Designing a minibinder for a charged, tyrosine-bearing helical face on SufBD

The site on this SufBD protein, possibly just one domain of it, is an awkward mix. Acidic and basic side chains sit close together on helices and the loops between them, with tyrosines and a few greasy residues in the gaps. A binder has to pair its charges with the right partners and still bury enough surface around them. Everything below, structures and outcomes alike, comes from computation; nothing here has been measured in a binding assay.

Target sequence: MENITELIEKLYSKDDKAAYKALQLLEAESEKSNDVYKFFDRFVELIEDSNSYRRTRGIILIAVNAKWDTENKIDEIIDEYLKHILDEKPITSRQCIKVLPNIAKYKPELVEYITEALRKADTKIYKDSMQALVYKDIISALKKIN
Starting binder sequence: NKRLKKAVQIIKSMLQNDEPIDDGTFFRVVADADDDDDDDDEDFEDVIDYILDLIQNNVDRGKILAVLDSVDVDDISDEELLKYLKKRFA

In silico complex, binder last:
């Protein structure tokens, strides 16, 4: 297996196939150990990227490492993370919403904060075709958290 | 609209083979549809996401396939396809 640093660099690749493969490998390692968690600051950089796929990859990797967040790094950046509930791109919004229950599971101190952000989200910023999908995801996430 | 055509063909194949989908399927489809042109239409991602959501909500796969077969993807924009899908499945 490529080392974790090489995999993280591939998350920035314009080659979506290489980036997707790297994401899969990083997720799998995150299930087994806290080795990927040690690169948390790189995922924070990803969620600030102008590219929606890079933002989504960072959002996912932060969430799958919630169980390892003994340093409470998620707590420190939660305001920036929750902005992606209404990300500019609907696909990133939906992925953020879908993984929030996992963060709530391992970070009970953040549950009310996450819940409030989900309830306040106004999906009217999206075109008609996507509003219902995002709204449905919000409702589903609220059910899973509560 | 090469990338959309590739992505739609990948999804049609998944439907024909009765393949399961999950939360990672979106990224697999866009990765496999990657093309030299790299033109991401604003609505490309929304089209793919909408179709996968239909599948995930157990909309009849035969109906989805028939609707996708009824459209000439080369002659339709991503926005037009998205509106057509919403009209057919709303």
């Amino acid at each position: 297996m490529e080392n974790i640093t090489e995999l993280i660099e591939k998350l920035y690749s314009k080659d979506d196939k290489a980036a997707y493969k790297a994401l899969q490998l990083l997720e799998a390692e995150s299930e087994k150990s806290n080795d990927v968690y040690k690169f948390f600051d790189r995922f924070v950089e990803l969620i600030e990227d102008s590219n929606s796929y890079r933002r989504t990859r960072g959002i996912i990797l932060i969430a799958v490492n919630a169980k390892w967040d003994t340093e409470n790094k998620i707590d420190e950046i939660i305001d920036e993370y929750l902005k992606h509930i209404l990300d500019e791109k609907p696909i990133t919004s939906r992925q953020c919403i879908k993984v929030l229950p996992n963060i709530a599971k391992y970070k009970p101190e953040l549950v009310e904060y996450i819940t409030e952000a989900l309830r306040k989200a106004d999906t009217k910023i999206y075109k008609d075709s996507m509003q219902a999908l995002v709204y449905k995801d919000i409702i589903s996430a609220l059910k899973k958290i509560n | 609209n090469k990338r959309l055509k590739k992505a739609v063909q990948i999804i049609k194949s998944m439907l024909q083979n009765d393949e399961p989908i999950d939360d990672g399927t979106f990224f697999r489809v866009v990765a496999d549809a990657d093309d030299d042109d790299d033109d991401d239409d604003e609505d490309f991602e929304d089209v793919i996401d909408y179709i996968l959501d239909l599948i995930q909500n157990n909309v009849d796969r035969g109906k989805i396939l028939a609707v996708l077969d009824s459209v000439d993807v080369d002659d339709i924009s991503d926005e037009e396809l998205l509106k057509y899908l919403k009209k057919r499945f709303a």

On the target, the acids are Asp15, Asp16, Asp128 and Asp137, and the bases include Lys17, Lys89, Arg94, Lys98, Lys127 and Lys136. Tyr20, Tyr53, Ile91 and Leu133 offer surfaces to pack against. The 90-residue starting binder is strongly acidic. Its helix 3 places Asp43, Asp46, Asp49 and Asp53 near target bases, while Phe26 and Phe27 on helix 2 cover Ile91 and the tyrosines. Each trial below is compared with the running best.

Trial 1 makes three swaps: serine in place of Ala31, isoleucine in place of Phe44 and glutamate in place of Asp53. The result is a predicted loss, and the running best stays as it was. In the starting design, Ala31 on helix 2 touches the target's Asp16 and Lys17, Phe44 has no lasting contact, and Asp53 on helix 3 forms salt bridges with Arg94 and Lys136 while resting on Leu133. The variant has no reliable predicted pose, so its new contacts can't be read. Glutamate keeps the charge but is longer, which may upset that pairing; the three swaps can't be separated.

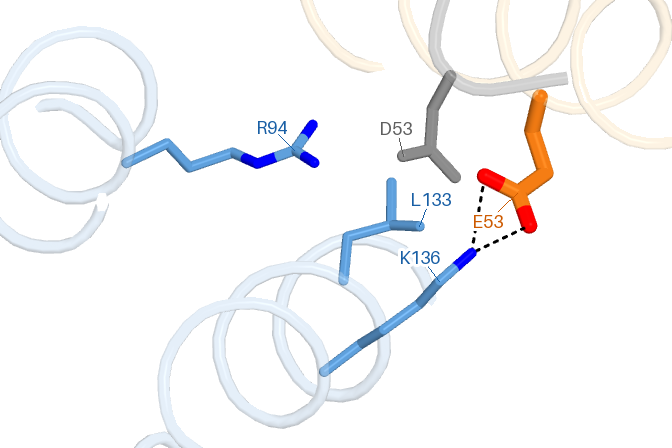
Glutamate in place of Asp53 on the binder (old side chain gray, new one orange), with the target's Arg94, Leu133 and Lys136 in blue. Only one of the repeated predictions is pictured each time, with dashes for its possible hydrogen bonds; only those that persist from model to model count as bonds in the text.

Trial 2 is a single swap, tryptophan in place of Phe26. It brings a predicted loss and is not kept. Phe26 sits on helix 2, with its ring against the target's Ile91. Both side chains are aromatic, so size is the likelier issue: tryptophan may be too bulky for the space. That stays a guess, because this variant has no dependable pose either.

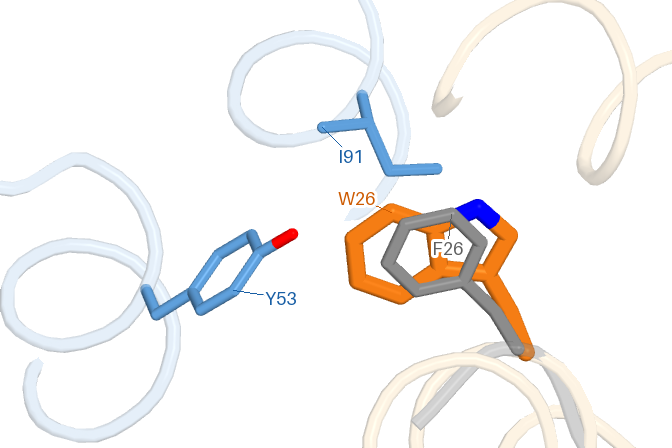
Tryptophan in place of the binder's Phe26, with the target's Tyr53 and Ile91.

Trial 3 pairs proline in place of Gly24 with serine in place of Asp53. Again there is a predicted loss, and neither swap is carried forward. Gly24, at the start of helix 2, only grazes the target's Tyr20, whereas Asp53 holds the salt bridges to Arg94 and Lys136. Serine has no charge to offer those two bases, which probably hurts, though proline could share the blame. No trustworthy pose exists to settle it.

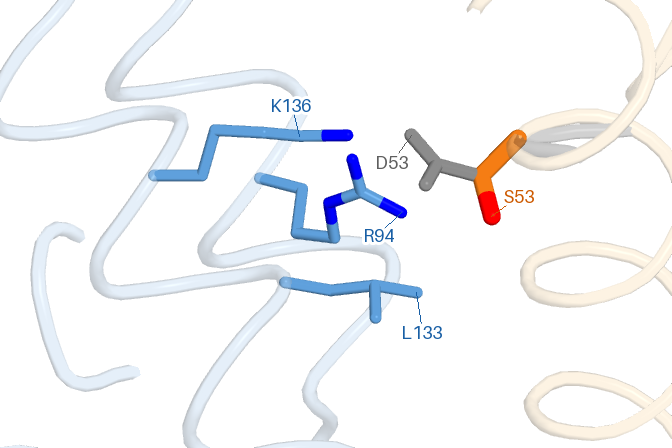
Serine in place of the binder's Asp53, laid onto the earlier design's pose, with the target's Arg94, Leu133 and Lys136.

Trial 4 puts glycine in place of Asp36 and serine in place of Asn57. This is a predicted gain, and both swaps join the running best. Position 36, in the loop after helix 2, has no lasting target contact before or after. At the far end of helix 3, Asn57 hardly meets the target's Lys136, while Ser57 hydrogen-bonds to it. Elsewhere, the binder's Asp23 picks up a salt bridge with Lys98, and Phe27 loses its contact with Gln95. The new polar contacts may help, but the two swaps arrive together.

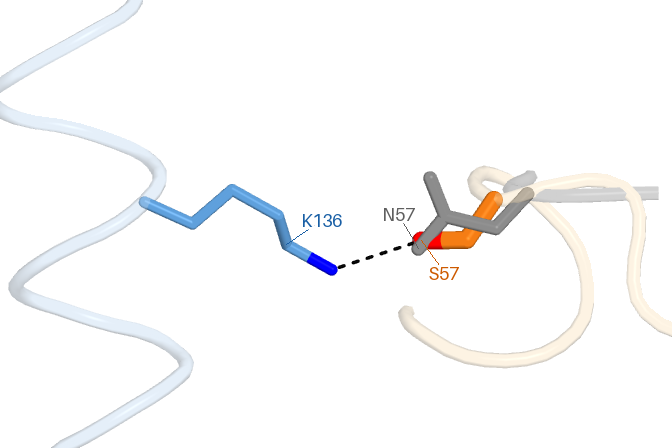
Serine in place of the binder's Asn57, with the target's Lys136.

Trial 5 is tyrosine in place of Lys86. It gives a large predicted gain and becomes part of the running best. On helix 5, Lys86 lies against the target's Asp128 and Ser129 and hydrogen-bonds to the backbone of Asp128. Tyr86 gives up that hydrogen bond but still covers both residues. The likely benefit is the broader surface of an aromatic ring. Asp34 in the binder's loop also gains a hydrogen bond to the backbone of Asp16, while Glu45 loses a salt bridge with Lys89.

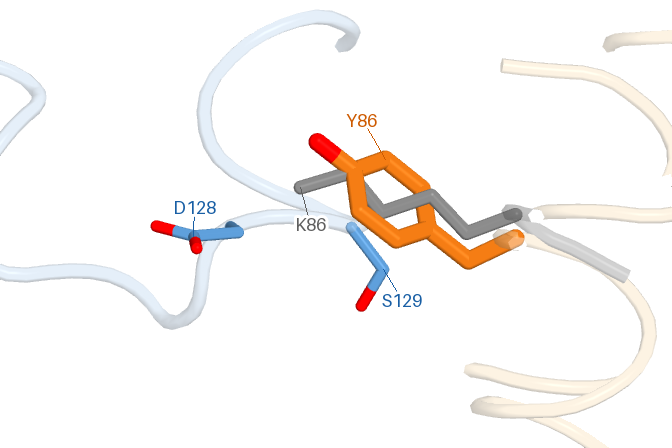
Tyrosine in place of the binder's Lys86, with the target's Asp128 and Ser129.

Trial 6 combines tyrosine in place of Glu45 with leucine in place of Tyr86. The outcome is a large predicted loss, so both are dropped. Glu45, on helix 3, hydrogen-bonds to the target's Tyr53 and rests against it; Tyr45 keeps only the packing. Leu86 still meets Ser129 but no longer Asp128. Arg3's salt bridge with Asp16 goes too. Less polar pairing at one site and a smaller side chain at the other could each contribute.

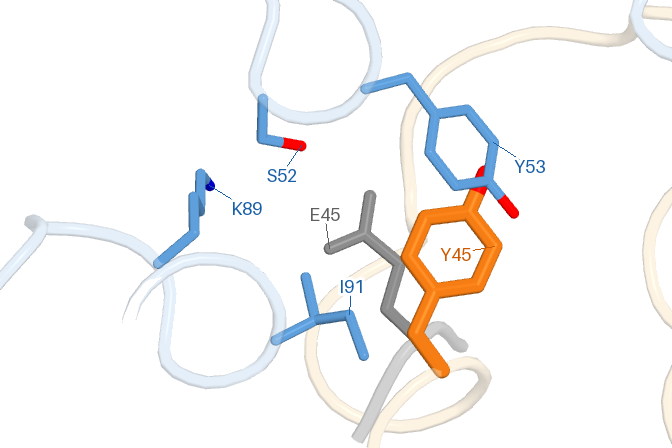
Tyrosine in place of the binder's Glu45, with the target's Ser52, Tyr53, Lys89 and Ile91.

Trial 7 sets glutamate in place of Asp23 and lysine in place of Glu45. Here too the predicted loss is large, and the running best is unchanged. Asp23, in the loop before helix 2, has a salt bridge with the target's Lys98 and a backbone hydrogen bond to Gln95; Glu23 keeps no lasting contact. Lys45 still lies on Tyr53 but without the hydrogen bond. Losing the Asp23 anchor is a plausible cause, as is reversing the charge at 45.

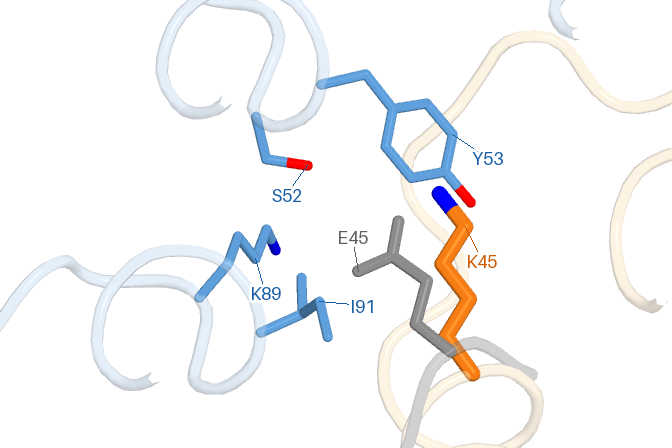
Lysine in place of the binder's Glu45, with the target's Ser52, Tyr53, Lys89 and Ile91.

Trial 8 tries valine in place of Asp40 and leucine in place of Glu45. It ends in a large predicted loss, and neither is kept. Asp40, in the loop before helix 3, packs against the target's Tyr53 despite sitting near the like-charged Asp16; Val40 scarcely reaches Tyr53. Leu45 keeps its packing on that tyrosine and loses the hydrogen bond. Asp23 also lets go of Gln95 and Lys98. Greasy side chains seem a poor trade for acids here, though the shares are unclear.

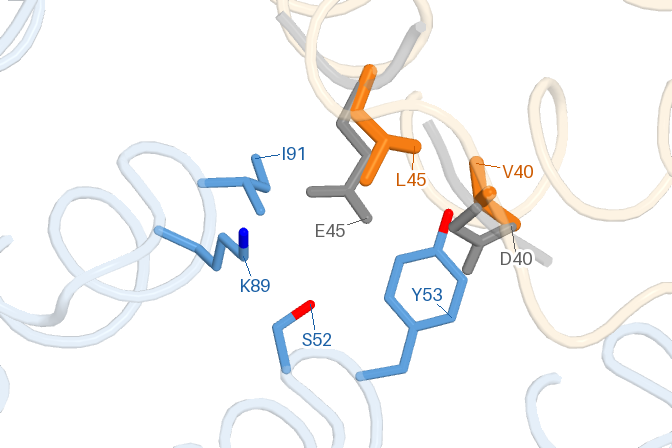
Leucine in place of Glu45 and valine in place of Asp40 on the binder, with the target's Ser52, Tyr53, Lys89 and Ile91.

Trial 9 has glutamate in place of Asp32, threonine in place of Asp37 and asparagine in place of Asp46. Together they bring a predicted gain, and all three are carried forward. Positions 32 and 37 have little contact either way. On helix 3, Asp46 gives up its salt bridge with the target's Lys127, but Asn46 packs on Pro90 as well as Met130. Asp40 gains contacts with Asn51, Ser52 and Lys89, while Arg3 loses its salt bridge with Asp16. A neutral side chain may suit the Pro90 and Met130 surface better, but no swap is isolated.

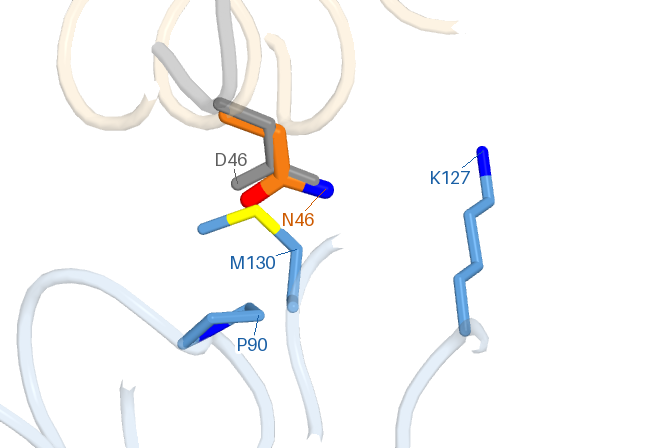
Asparagine in place of the binder's Asp46, with the target's Pro90, Lys127 and Met130.

Trial 10 places leucine in place of Ala31 and methionine in place of Phe44. A large predicted loss follows, and the running best stands. Ala31 touches the target's Lys17 and Tyr20; Leu31 touches both and Asp16 as well. Position 44 matters little to the interface in either form. The local contacts therefore don't explain the result, though Asp23 loses its hold on Gln95 and Lys98. The added bulk at 31 may push the helix out of place.

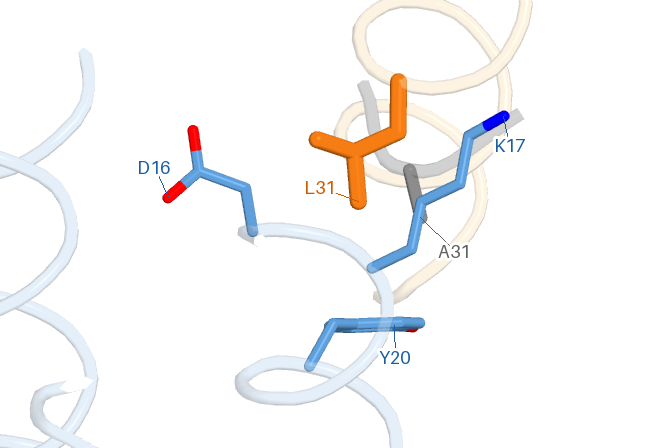
Leucine in place of the binder's Ala31, with the target's Asp16, Lys17 and Tyr20.

Trial 11 joins aspartate in place of Glu45 with methionine in place of Tyr86. No real change is predicted, and the pair is not adopted. In the running best, Glu45 now hydrogen-bonds to the target's Ser52; Asp45 bonds to Tyr53 instead, and both pack on Tyr53 and Ile91. Met86 holds Ser129 but not Asp128. Keeping an acid at 45 probably preserves most of what that site needs.

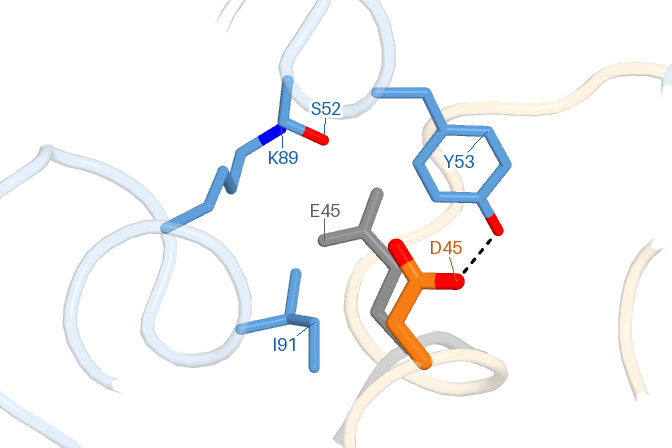
Aspartate in place of the binder's Glu45, with the target's Ser52, Tyr53, Lys89 and Ile91.

Trial 12 swaps in lysine in place of Arg28 and glycine in place of Ala31. The prediction is about level with the running best, which is retained. Lys28 lies against the target's Tyr20 just as Arg28 does. Gly31 only brushes Asp16 and Lys17, where Ala31 had firmer contact with Lys17 and Tyr20. Position 31 apparently contributes little packing of its own.

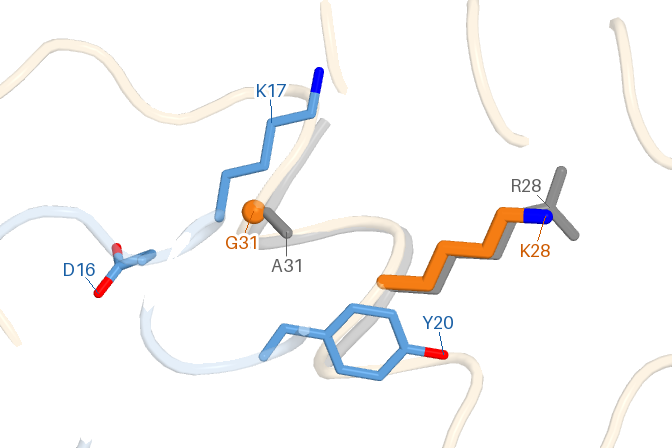
Glycine in place of Ala31 and lysine in place of Arg28 on the binder, with the target's Asp16, Lys17 and Tyr20.

Trial 13 is tyrosine in place of Arg28, alone. Once more there is no clear predicted change, and Arg28 remains. Its contact is the same before and after: the target's Tyr20. An aromatic ring and a long basic chain can both cover a tyrosine, which fits the flat result.

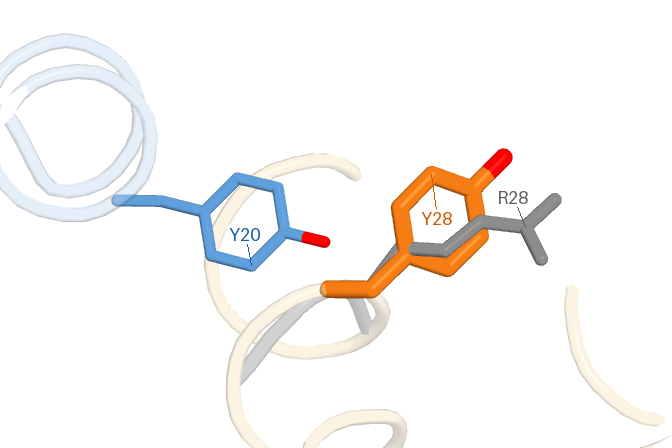
Tyrosine in place of the binder's Arg28, with the target's Tyr20.

Trial 14 is arginine in place of Tyr50. It produces a large predicted loss and is rejected. Tyr50, on helix 3, rests on the target's Leu133, and Arg50 still does. The contact list alone doesn't account for the size of the drop; a charged group is probably a poorer match for leucine than an aromatic ring.

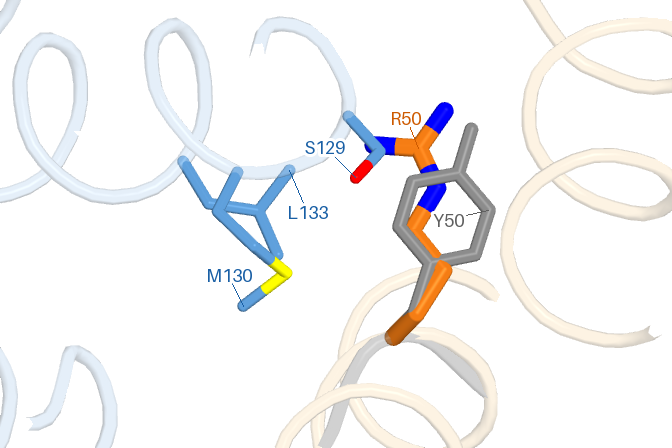
Arginine in place of the binder's Tyr50, with the target's Ser129, Met130 and Leu133.

Trial 15 brings serine in place of Asp34 and proline in place of Asp38. This is a large predicted loss, and both original residues stay. Asp34 sits near the target's Asp15 and Asp16, yet its side chain hydrogen-bonds to the backbone of Asp16; Ser34 has no lasting contact. Pro38 trades Lys14 for Asp16 and Tyr53. Losing the Asp34 hydrogen bond is a reasonable suspect, but proline's rigidity could also matter.

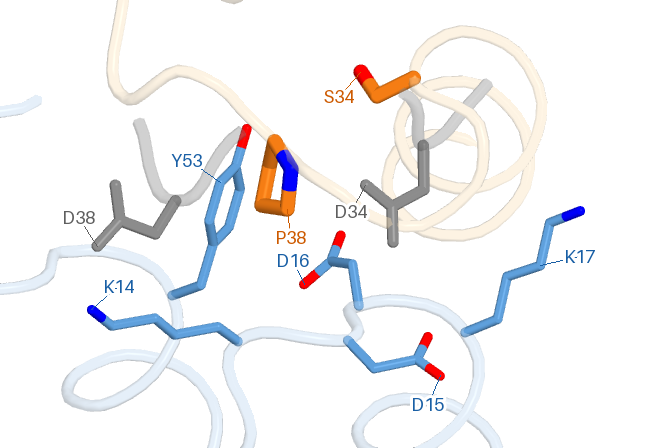
Serine in place of Asp34 and proline in place of Asp38 on the binder, with the target's Lys14, Asp15, Asp16, Lys17 and Tyr53.

Trial 16 uses glycine in place of Asp38 and aspartate in place of Glu45. It yields a predicted gain, and both enter the running best. Asp38 merely packs on the target's Lys14, while Gly38 makes backbone hydrogen bonds with Lys14 and Asn51. Asp45 bonds to Tyr53 rather than Ser52. Arg3 gains a hydrogen bond to Tyr53 and Phe27 reaches Leu23 and Arg57, though Asp40 loses Lys89. Glycine's small size may let the loop come close, but the swaps are not separated.

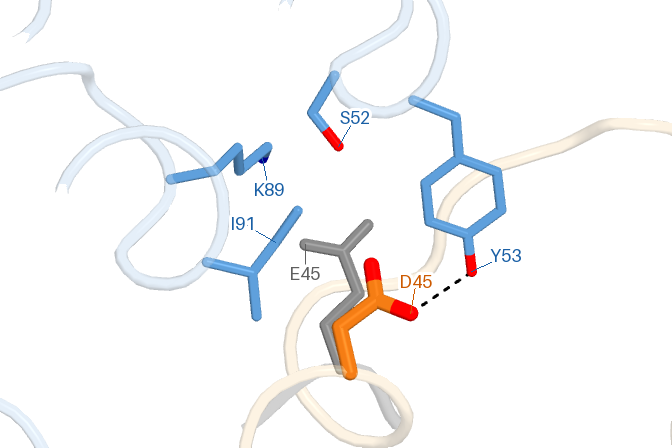
Aspartate in place of the binder's Glu45, with the target's Ser52, Tyr53, Lys89 and Ile91.

Trial 17 carries aspartate in place of Gly38, glutamate in place of Asp45 and alanine in place of Asn46. The predicted loss is large, and none of them is kept. Asp38 has no lasting contact, so the backbone hydrogen bonds to Lys14 and Asn51 are gone. Glu45 keeps its tie to Tyr53, and Ala46 still touches Met130 but not Pro90. Missing loop hydrogen bonds and a shorter side chain at 46 both fit the drop.

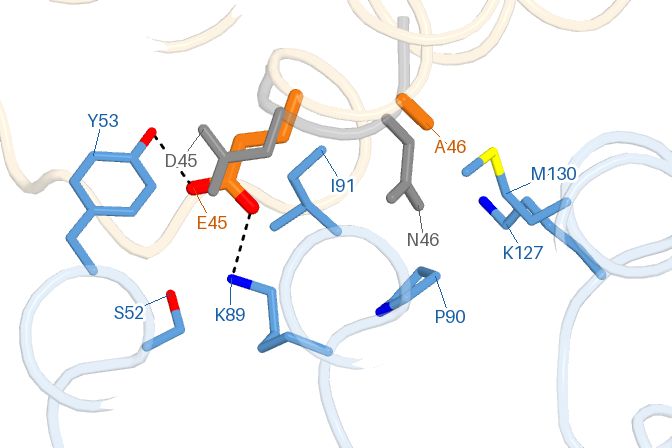
Glutamate in place of Asp45 and alanine in place of Asn46 on the binder, with the target's Ser52, Tyr53, Lys89, Pro90, Ile91, Lys127 and Met130.

Trial 18 tests arginine in place of Ala31, histidine in place of Asp34 and serine in place of Asp40. Its outcome is a large predicted loss, leaving the running best intact. Arg31 packs on the target's Lys17 and Tyr20, as Ala31 does. His34 bonds to Asp16 but loses the bond to that residue's backbone. Ser40 keeps a hydrogen bond to Ser52 but loses the one to its backbone, along with packing on Asn51. Removing two acids from a loop that uses them for hydrogen bonds may be the main cost, though a base beside Lys17 may not help.

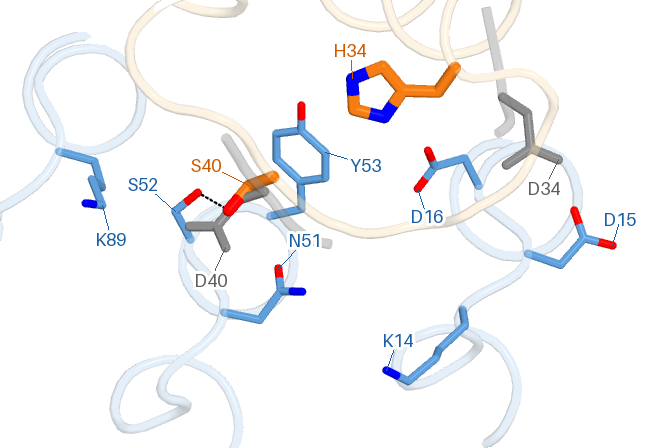
Serine in place of Asp40 and histidine in place of Asp34 on the binder, with the target's Lys14, Asp15, Asp16, Asn51, Ser52, Tyr53 and Lys89.

The overall best is therefore the design from trial 16, a large predicted gain over the start. It carries Glu32, Gly36, Thr37, Gly38, Asp45, Asn46, Ser57 and Tyr86.

Final binder sequence: NKRLKKAVQIIKSMLQNDEPIDDGTFFRVVAEADDGTGDDDEDFDNVIDYILDLIQSNVDRGKILAVLDSVDVDDISDEELLKYLYKRFA

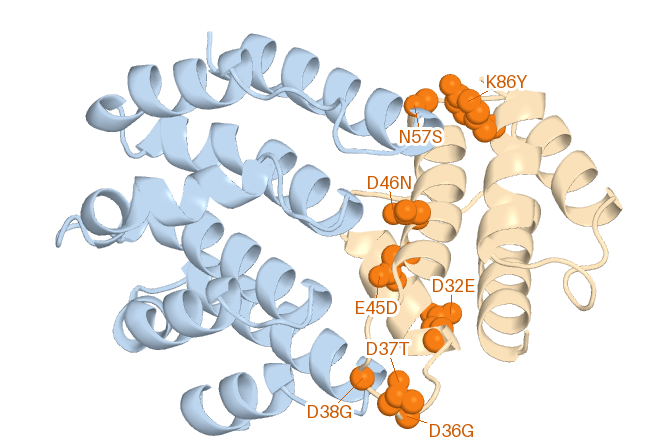
The whole final complex, target in pale blue and binder in pale orange, with the side chains that differ from the start as orange spheres.

What does this target want from a binder? The predictions favor acids placed exactly where they have partners. Asp53 faces Arg94 and Lys136, Asp49 faces Arg94, and Asp23 faces Lys98. Glutamate at 23 or 53, and serine at 53, appear only in losing combinations. Position 45 favors a short acid beside Tyr53: aspartate or glutamate holds up, while tyrosine, lysine and leucine all come with large losses, each alongside another swap.

Aromatic residues do the packing. Phe26 is favored over tryptophan, Tyr50 over arginine and Tyr86 over lysine, each from a single swap. At 86, methionine comes out level and leucine falls in a losing pair. Asn46 suits Pro90 and Met130, and alanine there is doubtful. Position 28 is forgiving, since arginine, lysine and tyrosine all cover Tyr20.

In the loop, the predictions favor Gly38 for its backbone hydrogen bonds, and Asp34 and Asp40 for theirs, even with target acids nearby. Position 31 seems best kept small: glycine does no visible harm, while serine, leucine and arginine appear only in losing sets. The things to avoid are greasy or basic replacements for the paired acids, extra bulk on helix 2, and judging a swap by contact alone, since several variants keep their contacts and still fare much worse.